# Designing a minibinder against an Enterococcus DUF4303 protein

The target is a DUF4303 domain-containing protein from Enterococcus.

Target sequence: MSSFDIFSQELTEQLPAVIEEILSIPSENRVYSIAFITTDDFYGFYVSFDYDTVDNPHNIWEHFEWKHAIYPSFLYQTLVDIVEASTIDFTRTSDEKWAFAEQLMVLLNKHIQALSHEVFEKYGYQKENILFFTTMSDGDYMDELLTESAKLFNQSGTFEKYQISLET

Starting binder sequence: SIEKILEIFKEAAKQDVESGKITEEQAEEAVEEFEELVEEAKENGGKPSDEPKLFEDVLRILVKARKANR

The predicted pose of the binder on its target:
């Protein structure tokens, strides 16, 4: 079983619980975005999220300033194994590094799309109203990965909704 | 919590020794660095917003140790 297959199985088994952990947190405000944040060399993810508040316009482009995150252990243990098995030079930009980023994005998309609507409805949310994306906390692909994943992970129009809000 | 981050990465370092990814000496050095970073975070208030940065700093220490053996 490849490390990608192991990671995919872990996402199948554990991603719903990660989402429920976030959505179950008592708050006067609504979660509007959930992001999988990695390093420039893809050695792990943490899951960051932000609340929609009256005084805080949606700021997905400064996601590294968000104050809320969780740290599921499976998002860094297996991913380090995947990266170390690779022959790609992750210390510099390249077509191969970007292709690896796309592979991770496609894998995350598969599992985000598979999340049951009941996971969200249990806590009074609608899946379609949460913007999912993945990006780097700091690195070469930060804006490109955010943009591509925000388009891929979400229904048509969701990214545009929250992107326009930040501009006004 | 920041104490939870320390526990997570101590276990990760132990698993890396057991699987041969890092040496026991490297794990001991990494854990000392983890503990120093966690103590600094506590002294600076230990706010929830500091946890993602602490996570990244601790992760990079572990990754650095793995890279030294590869």
């Amino acid at each position: 079983m490849s490390s990608f297959d192991i990671f995919s199985q872990e996402l199948t088994e554990q991603l719903p619980a990660v989402i429920e952990e976030i959505l179950s947190i008592p708050s006067e405000n609504r979660v509007y975005s959930i992001a999988f944040i990695t390093t420039d060399d893809f050695y792990g993810f943490y899951v960051s999220f932000d609340y929609d508040t009256v005084d805080n316009p949606h700021n997905i482009w400064e996601h590294f300033e968000w104050k809320h995150a969780i740290y599921p252990s499976f998002l860094y243990q297996t991913l380090v194994d995947i990266v170390e098995a690779s022959t790609i030079d992750f210390t510099r930009t390249s077509d191969e590094k970007w292709a690896f980023a796309e592979q991770l994005m496609v894998l995350l998309n598969k599992h985000i799309q598979a999340l049951s609507h009941e996971v969200f409805e249990k806590y009074g949310y609608q899946k379609e109203n949460i913007l999912f994306f993945t990006t780097m906390s700091d690195g070469d692909y930060m804006d490109e990965l955010l943009t591509e994943s925000a388009k891929l992970f979400n229904q048509s129009g969701t990214f545009e909704k929250y992107q326009i809000s930040l501009e006004t | 919590s920041i104490e939870k981050i320390l526990e997570i990465f101590k276990e990760a370092a132990k698993q890396d020794v057991e699987s041969g990814k890092i040496t026991e000496e490297q794990a001991e050095e990494a854990v000392e660095e983890f503990e120093e970073l966690v103590e600094e975070a506590k002294e600076n208030g230990g706010k929830p917003s500091d946890e993602p940065k602490l996570f990244e700093d601790v992760l990079r220490i572990l990754v650095k140790a793995r890279k030294a053996n590869r």

All structures and binding effects here are computed, and only experiments could confirm them.

## Variant 1

What does F55→T + R60→F + R66→Q do in the binder's third helix?

Result: It is predicted to impair binding. In the parent sequence, F55 rests against target F45, Y46, Y71 and Y76, R66 forms salt bridges with target D81 and E84, and R60 grazes target T39, D40 and D41. The variant has no reliable placement on the target. Losing both aromatic packing and charge pairing is a plausible cause.

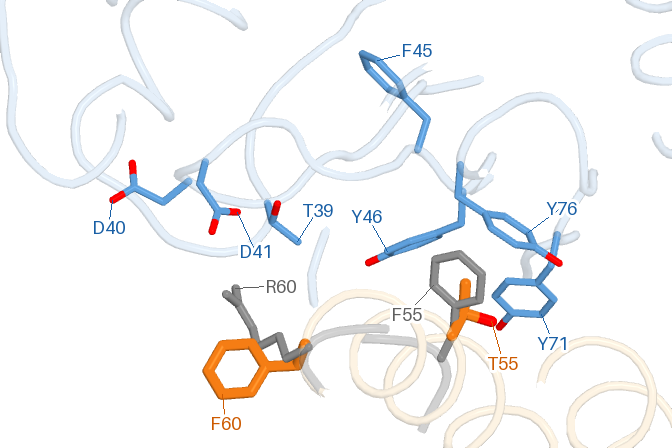
F55→T and R60→F overlaid on the parent pose, with old side chains gray, new ones orange, and target residues including D41, Y46 and Y76 blue. The close-ups each come from a single predicted structure, whose polar contacts are dashed; a bond that most other predictions lack is treated as absent in the text.

## Variant 2

How does the binder fare with I5→F + I8→M + E51→W + R60→N?

Result: Computed binding goes down, and the complex becomes uncertain. Binder I5 and I8, in the first helix, originally contact target Y71 and Y76 respectively, while E51 and R60 make only glancing contacts. The new rings might crowd target Y71, but no substitution is tested separately.

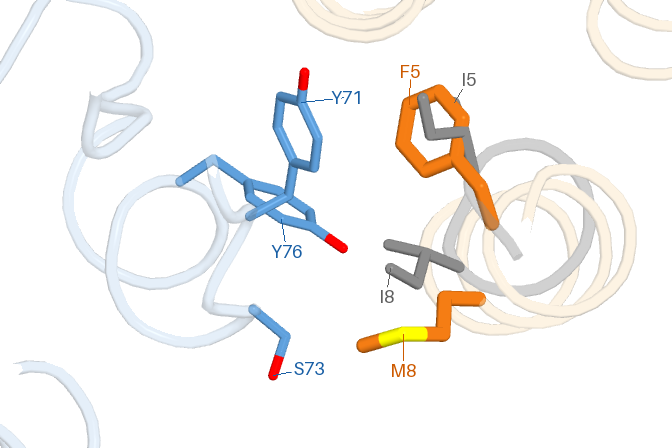
I8→M and I5→F overlaid on the parent pose beside target Y71, S73 and Y76.

## Variant 3

What follows from L59→H alone, in the binder's third helix?

Result: The substitution is computed to be unfavorable. Leucine lies against target Y43, whereas histidine yields no dependable bound model. A rigid, polar ring probably suits this aromatic surface less well than leucine's hydrocarbon.

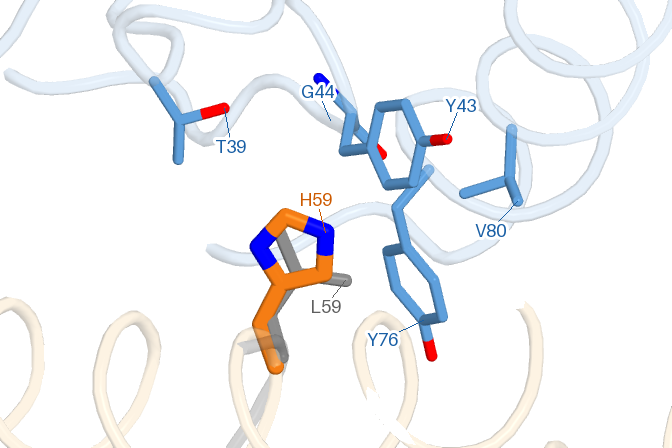
L59→H overlaid on the parent pose near target Y43, G44 and Y76.

## Variant 4

What about a smaller side chain there, L59→S?

Result: This is expected to reduce affinity. No bound arrangement is trustworthy, and serine is probably too short and polar to replace leucine against target Y43. Together with histidine, it suggests that this position needs nonpolar bulk.

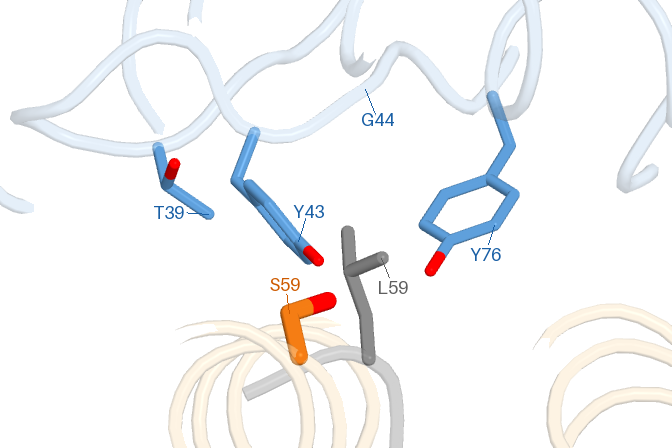
L59→S with target T39, Y43, G44 and Y76.

## Variant 5

How does the binder's third helix respond to E56→V + V63→L + R66→W?

Result: The combination is predicted to be deleterious. In the parent sequence, E56 hydrogen-bonds to target S137, V63 touches target Y43, and R66 pairs with target D81 and E84. The variant's contacts are unresolved, but valine cannot keep that hydrogen bond, nor tryptophan those salt bridges.

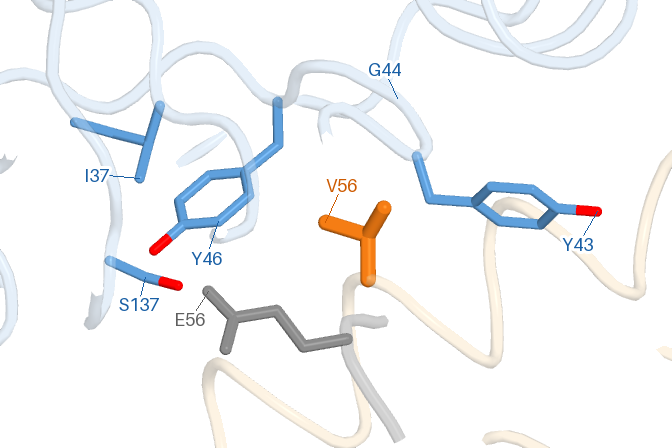
E56→V near target Y43, Y46 and S137.

## Variant 6

What happens when E56→D shortens a binder side chain but keeps its charge?

Result: Computed binding goes down. With aspartate, the binder cannot be placed reliably. Glutamate's extra methylene may be needed to reach target S137, since negative charge alone appears insufficient.

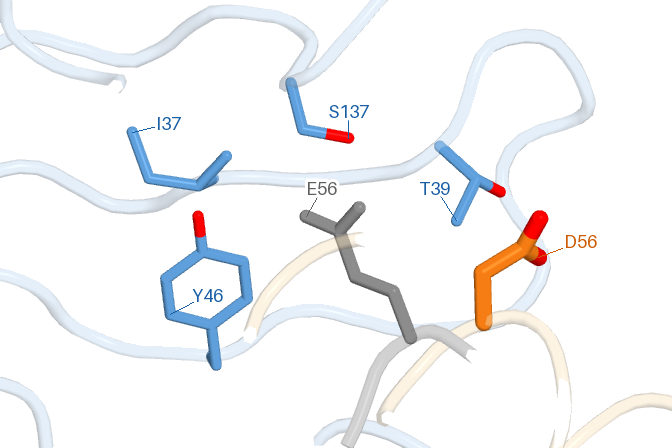
E56→D with target I37, T39, Y46 and S137.

## Variant 7

What is the effect of binder R60→Y?

Result: It is predicted to be neutral, and the parent sequence stays unchanged. Arginine only brushes target T39, D40 and D41, and tyrosine only brushes D41. So little contact may leave little to lose at this stage.

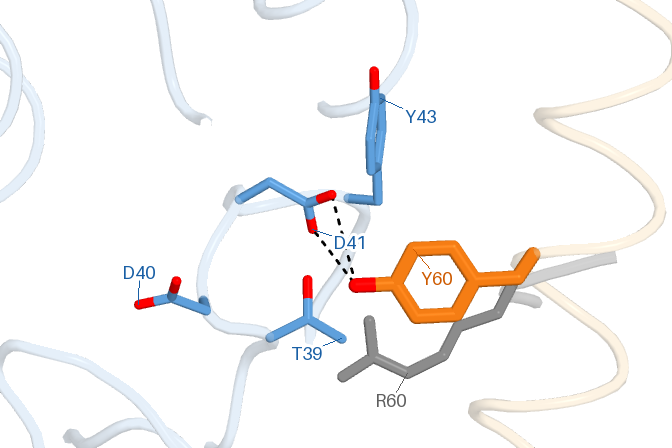
R60→Y beside target T39, D40, D41 and Y43.

## Variant 8

What comes of rearranging the binder's charges with E51→N + E56→K + R66→E?

Result: These substitutions are predicted to impair binding, leaving no convincing complex. Binder E51 has little contact with target Y71 to lose, but lysine cannot accept a hydrogen bond from target S137 as E56 can. Glutamate at binder position 66 could also repel target D81 and E84.

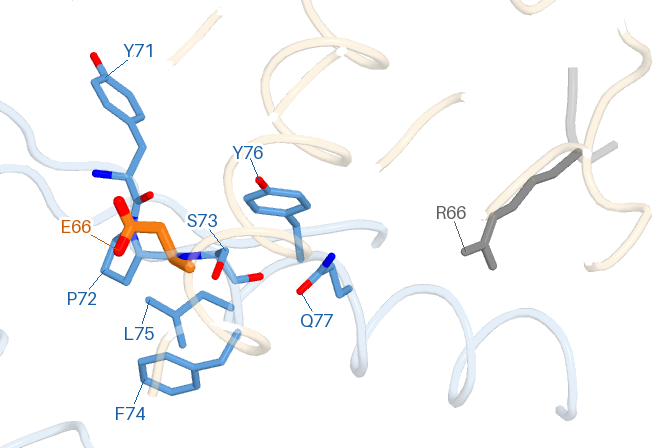
R66→E overlaid on the parent pose, with target residues Y71 through Q77 drawn.

## Variant 9

How does E56→M + V63→T + R66→P affect the binder?

Result: The set is computed to be unfavorable. Its placement is uncertain, so the explanation rests on chemistry. Methionine is a poor partner for target S137, threonine adds polarity beside target Y43, and proline removes the salt bridges to target D81 and E84 and may distort the helix.

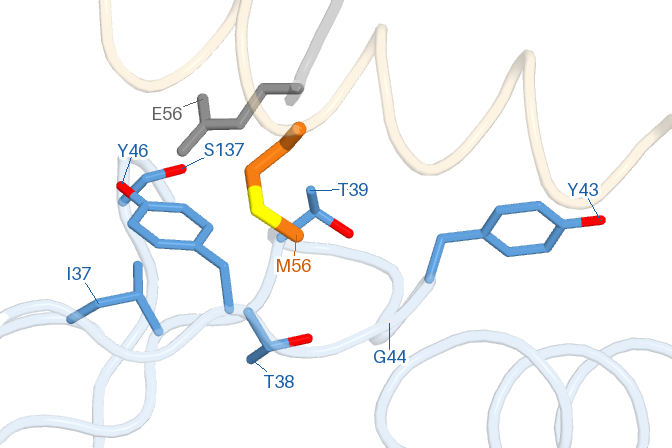
E56→M among target T39, Y43, Y46 and S137.

## Variant 10

What does P52→K do, early in the binder's third helix?

Result: It is predicted to improve binding, and the variant becomes the parent sequence. Proline contacts only target Y46. Lysine keeps that contact, adds packing against target F64, and hydrogen-bonds to target S48 and the backbone of H63, F64 and W66. Its long hydrocarbon stem can lie along aromatic rings while its amino tip donates hydrogen bonds to oxygen atoms, which likely explains the gain.

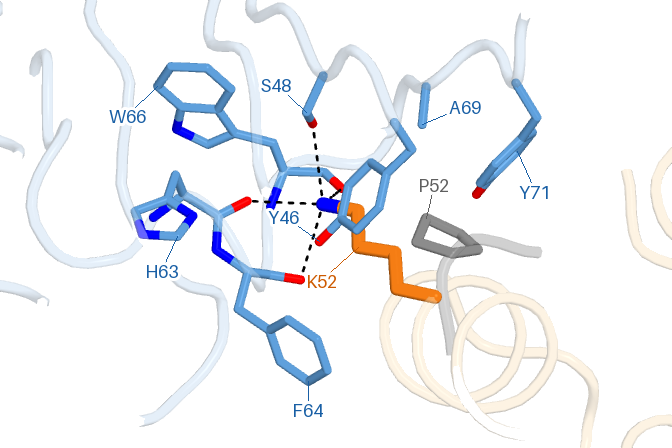
P52→K with target Y46, S48, H63, F64 and W66.

## Variant 11

What do the conservative binder substitutions D50→E + K53→R + V58→M bring?

Result: Computed binding goes up, and all three are carried forward. Binder M58 reaches target Y76, where the shorter valine has no stable contact, while E50 and R53 make no lasting contacts. Elsewhere, binder L59 gains target G44 and R66 gains a salt bridge to target E84, but binder F9 loses target Y76 and R60 loses a salt bridge to target D41. Methionine's reach is a reasonable explanation, though it is not isolated.

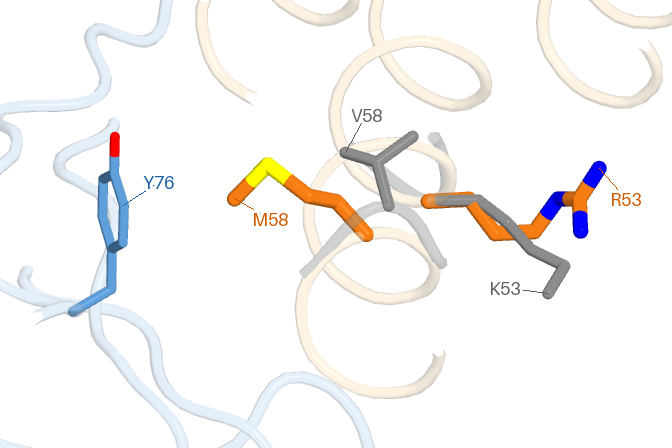
V58→M and K53→R with target Y76.

## Variant 12

How does I8→L + Q26→L + K47→G change the binder's prospects?

Result: It is expected to enhance affinity and becomes the parent sequence. Binder I8 touches target Y71 and Y76, whereas L8 touches only Y71. Binder positions 26, in the second helix, and 47, in a loop, have no persistent target contact before or after. The contacts do not explain this gain.

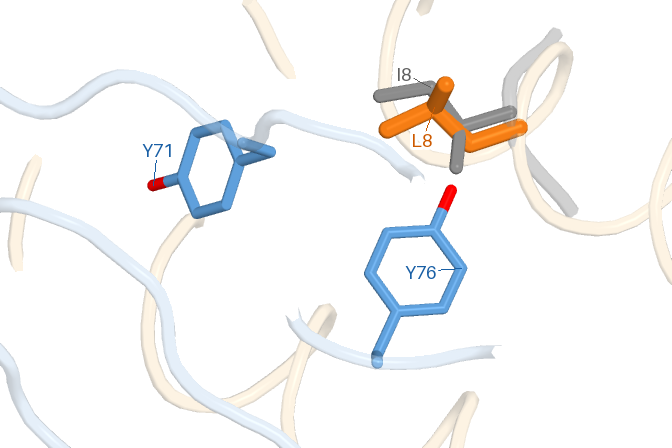
I8→L beside target Y71 and Y76.

## Variant 13

What happens to the binder with Q15→E + G47→K + M58→V?

Result: Computed binding goes down sharply. Binder E15 keeps glutamine's hydrogen bond to target Q77, and position 47 stays out of the interface, but V58 gives up methionine's packing against target Y76. That supports a role for M58, although the added charges could also contribute.

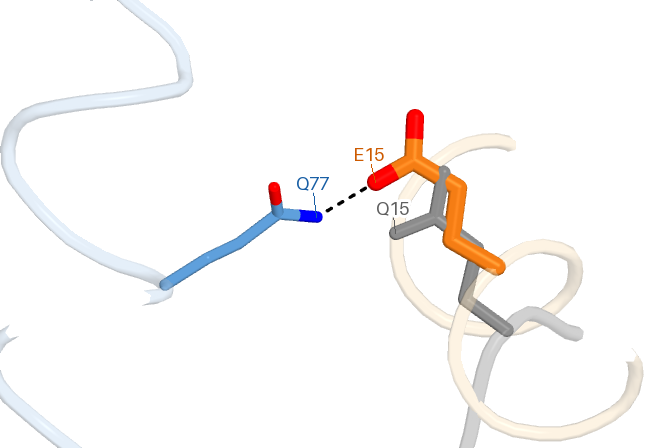
Q15→E with target Q77.

## Variant 14

What does K52→P + R53→I + E56→L do to the binder?

Result: It is predicted to be strongly deleterious. Proline retains target Y46 but loses lysine's hydrogen bonds and its packing against target F64, which binder position 53 also stops brushing. Binder L56 contacts target T39 and Y46 but cannot hydrogen-bond to S137. A new bond from binder K67 to target Y43 apparently cannot offset these losses.

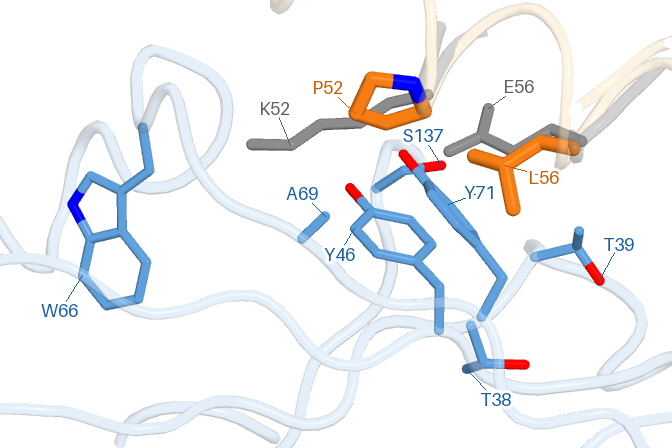
K52→P and E56→L near target T39, Y46, W66 and S137.

## Variant 15

How does a binder carrying K21→E + K52→P + F55→A compare?

Result: The changes are expected to reduce affinity greatly, and no credible complex emerges. They reverse the loop charge that pairs with target D81, remove binder K52's hydrogen bonds, and delete the ring that sits among target F45, Y46, Y71 and Y76. Any of these could contribute.

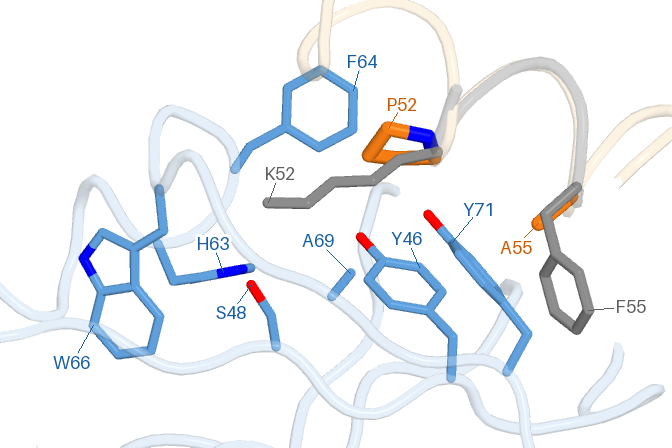
K52→P and F55→A overlaid on the parent pose near target Y46, S48, F64 and Y71.

## Variant 16

What follows from F9→A + Q15→P + D16→E + F34→V in the binder's first two helices?

Result: The set is predicted to be beneficial and is carried forward. Binder P15 trades a hydrogen bond to target Q77 for a faint contact, and binder positions 9, 16 and 34 have no stable target contacts either way. The contacts offer no explanation, though the helices may settle together differently.

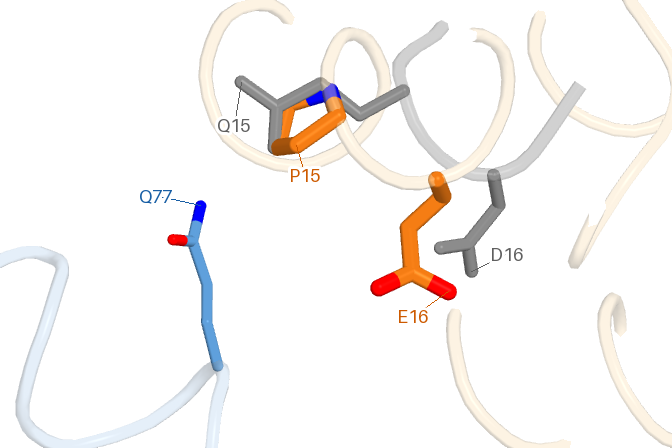
Q15→P and D16→E with target Q77.

## Variant 17

What is the outcome of binder F55→T + L59→I + R60→Y?

Result: It is computed to be highly unfavorable, with no reliable bound structure. In the parent sequence, F55 meets target Y46, Y71 and Y76, and L59 meets target Y43, G44 and Y76. Beta-branched replacements may fit both the helix and this surface poorly. Binder R60 now pairs with target D41 and leans on Y43, so tyrosine may no longer be neutral.

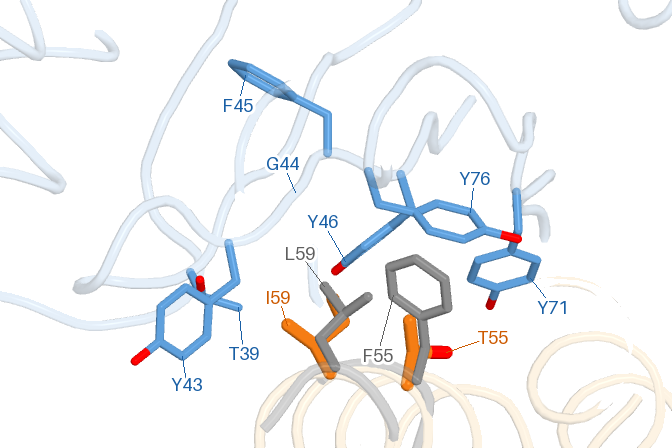
L59→I and F55→T overlaid on the parent pose among target Y43, Y46, Y71 and Y76.

## Variant 18

How does the binder respond to I5→L + F55→V + M58→L + R60→V?

Result: The combination is predicted to impair binding severely, and its contacts cannot be assigned. It reshapes the side chains facing target Y46, Y71 and Y76 and removes the charge paired with target D41. Hydrophobicity alone seems insufficient, although the individual effects remain unknown.

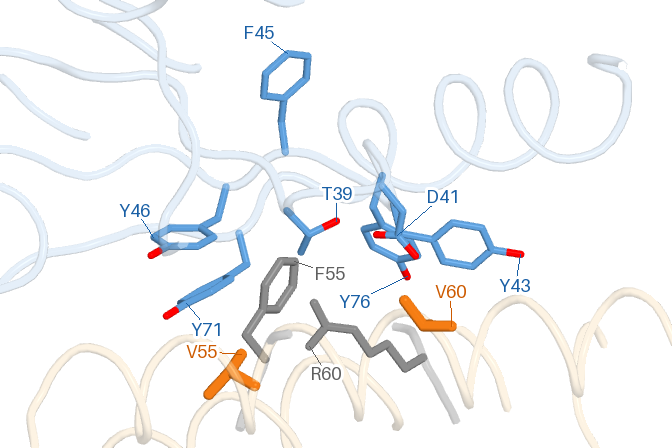
F55→V and R60→V with target D41, Y43, Y46, Y71 and Y76.

## What the predictions favor

The best design is variant 16, predicted to bind far better than the start. It accumulates the substitutions of variants 10, 11, 12 and 16.

Final binder sequence: SIEKILELAKEAAKPEVESGKITEELAEEAVEEVEELVEEAKENGGGPSEEKRLFEDMLRILVKARKANR

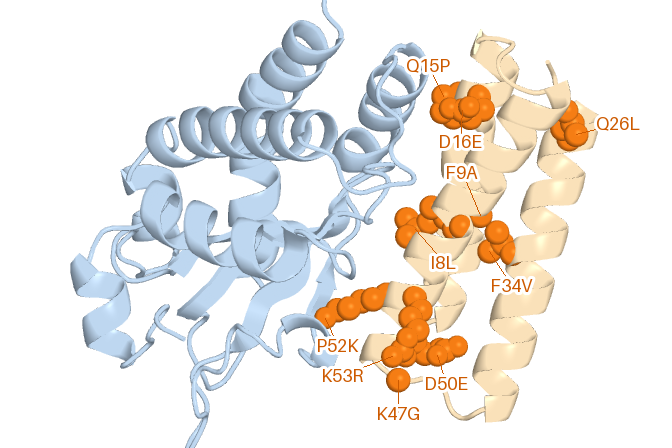
The final complex, with the target pale blue, the binder pale orange, and side chains that differ from the start as orange spheres.

The binder's third helix carries most of the modelled interface. Single substitutions give the clearest preferences: lysine at 52 for target S48 and the backbone around F64, glutamate at 56 for target S137, and leucine at 59 against target Y43.

Combined substitutions suggest keeping an aromatic ring at binder position 55 among the target's tyrosines, and a long, flexible methionine at 58 for target Y76. In the final model, nonpolar binder I5 and L8 cover target Y71, and binder V63 meets target Y43 and V80. Positive binder K21, R60, R66 and R70 complement the target's acidic D41, D81 and E84.

The predictions disfavor polar residues at binder position 59 and a shorter acid at 56. With less certainty, they also disfavor shrinking F55 or M58, restoring proline at 52, and removing the positive charge at 66.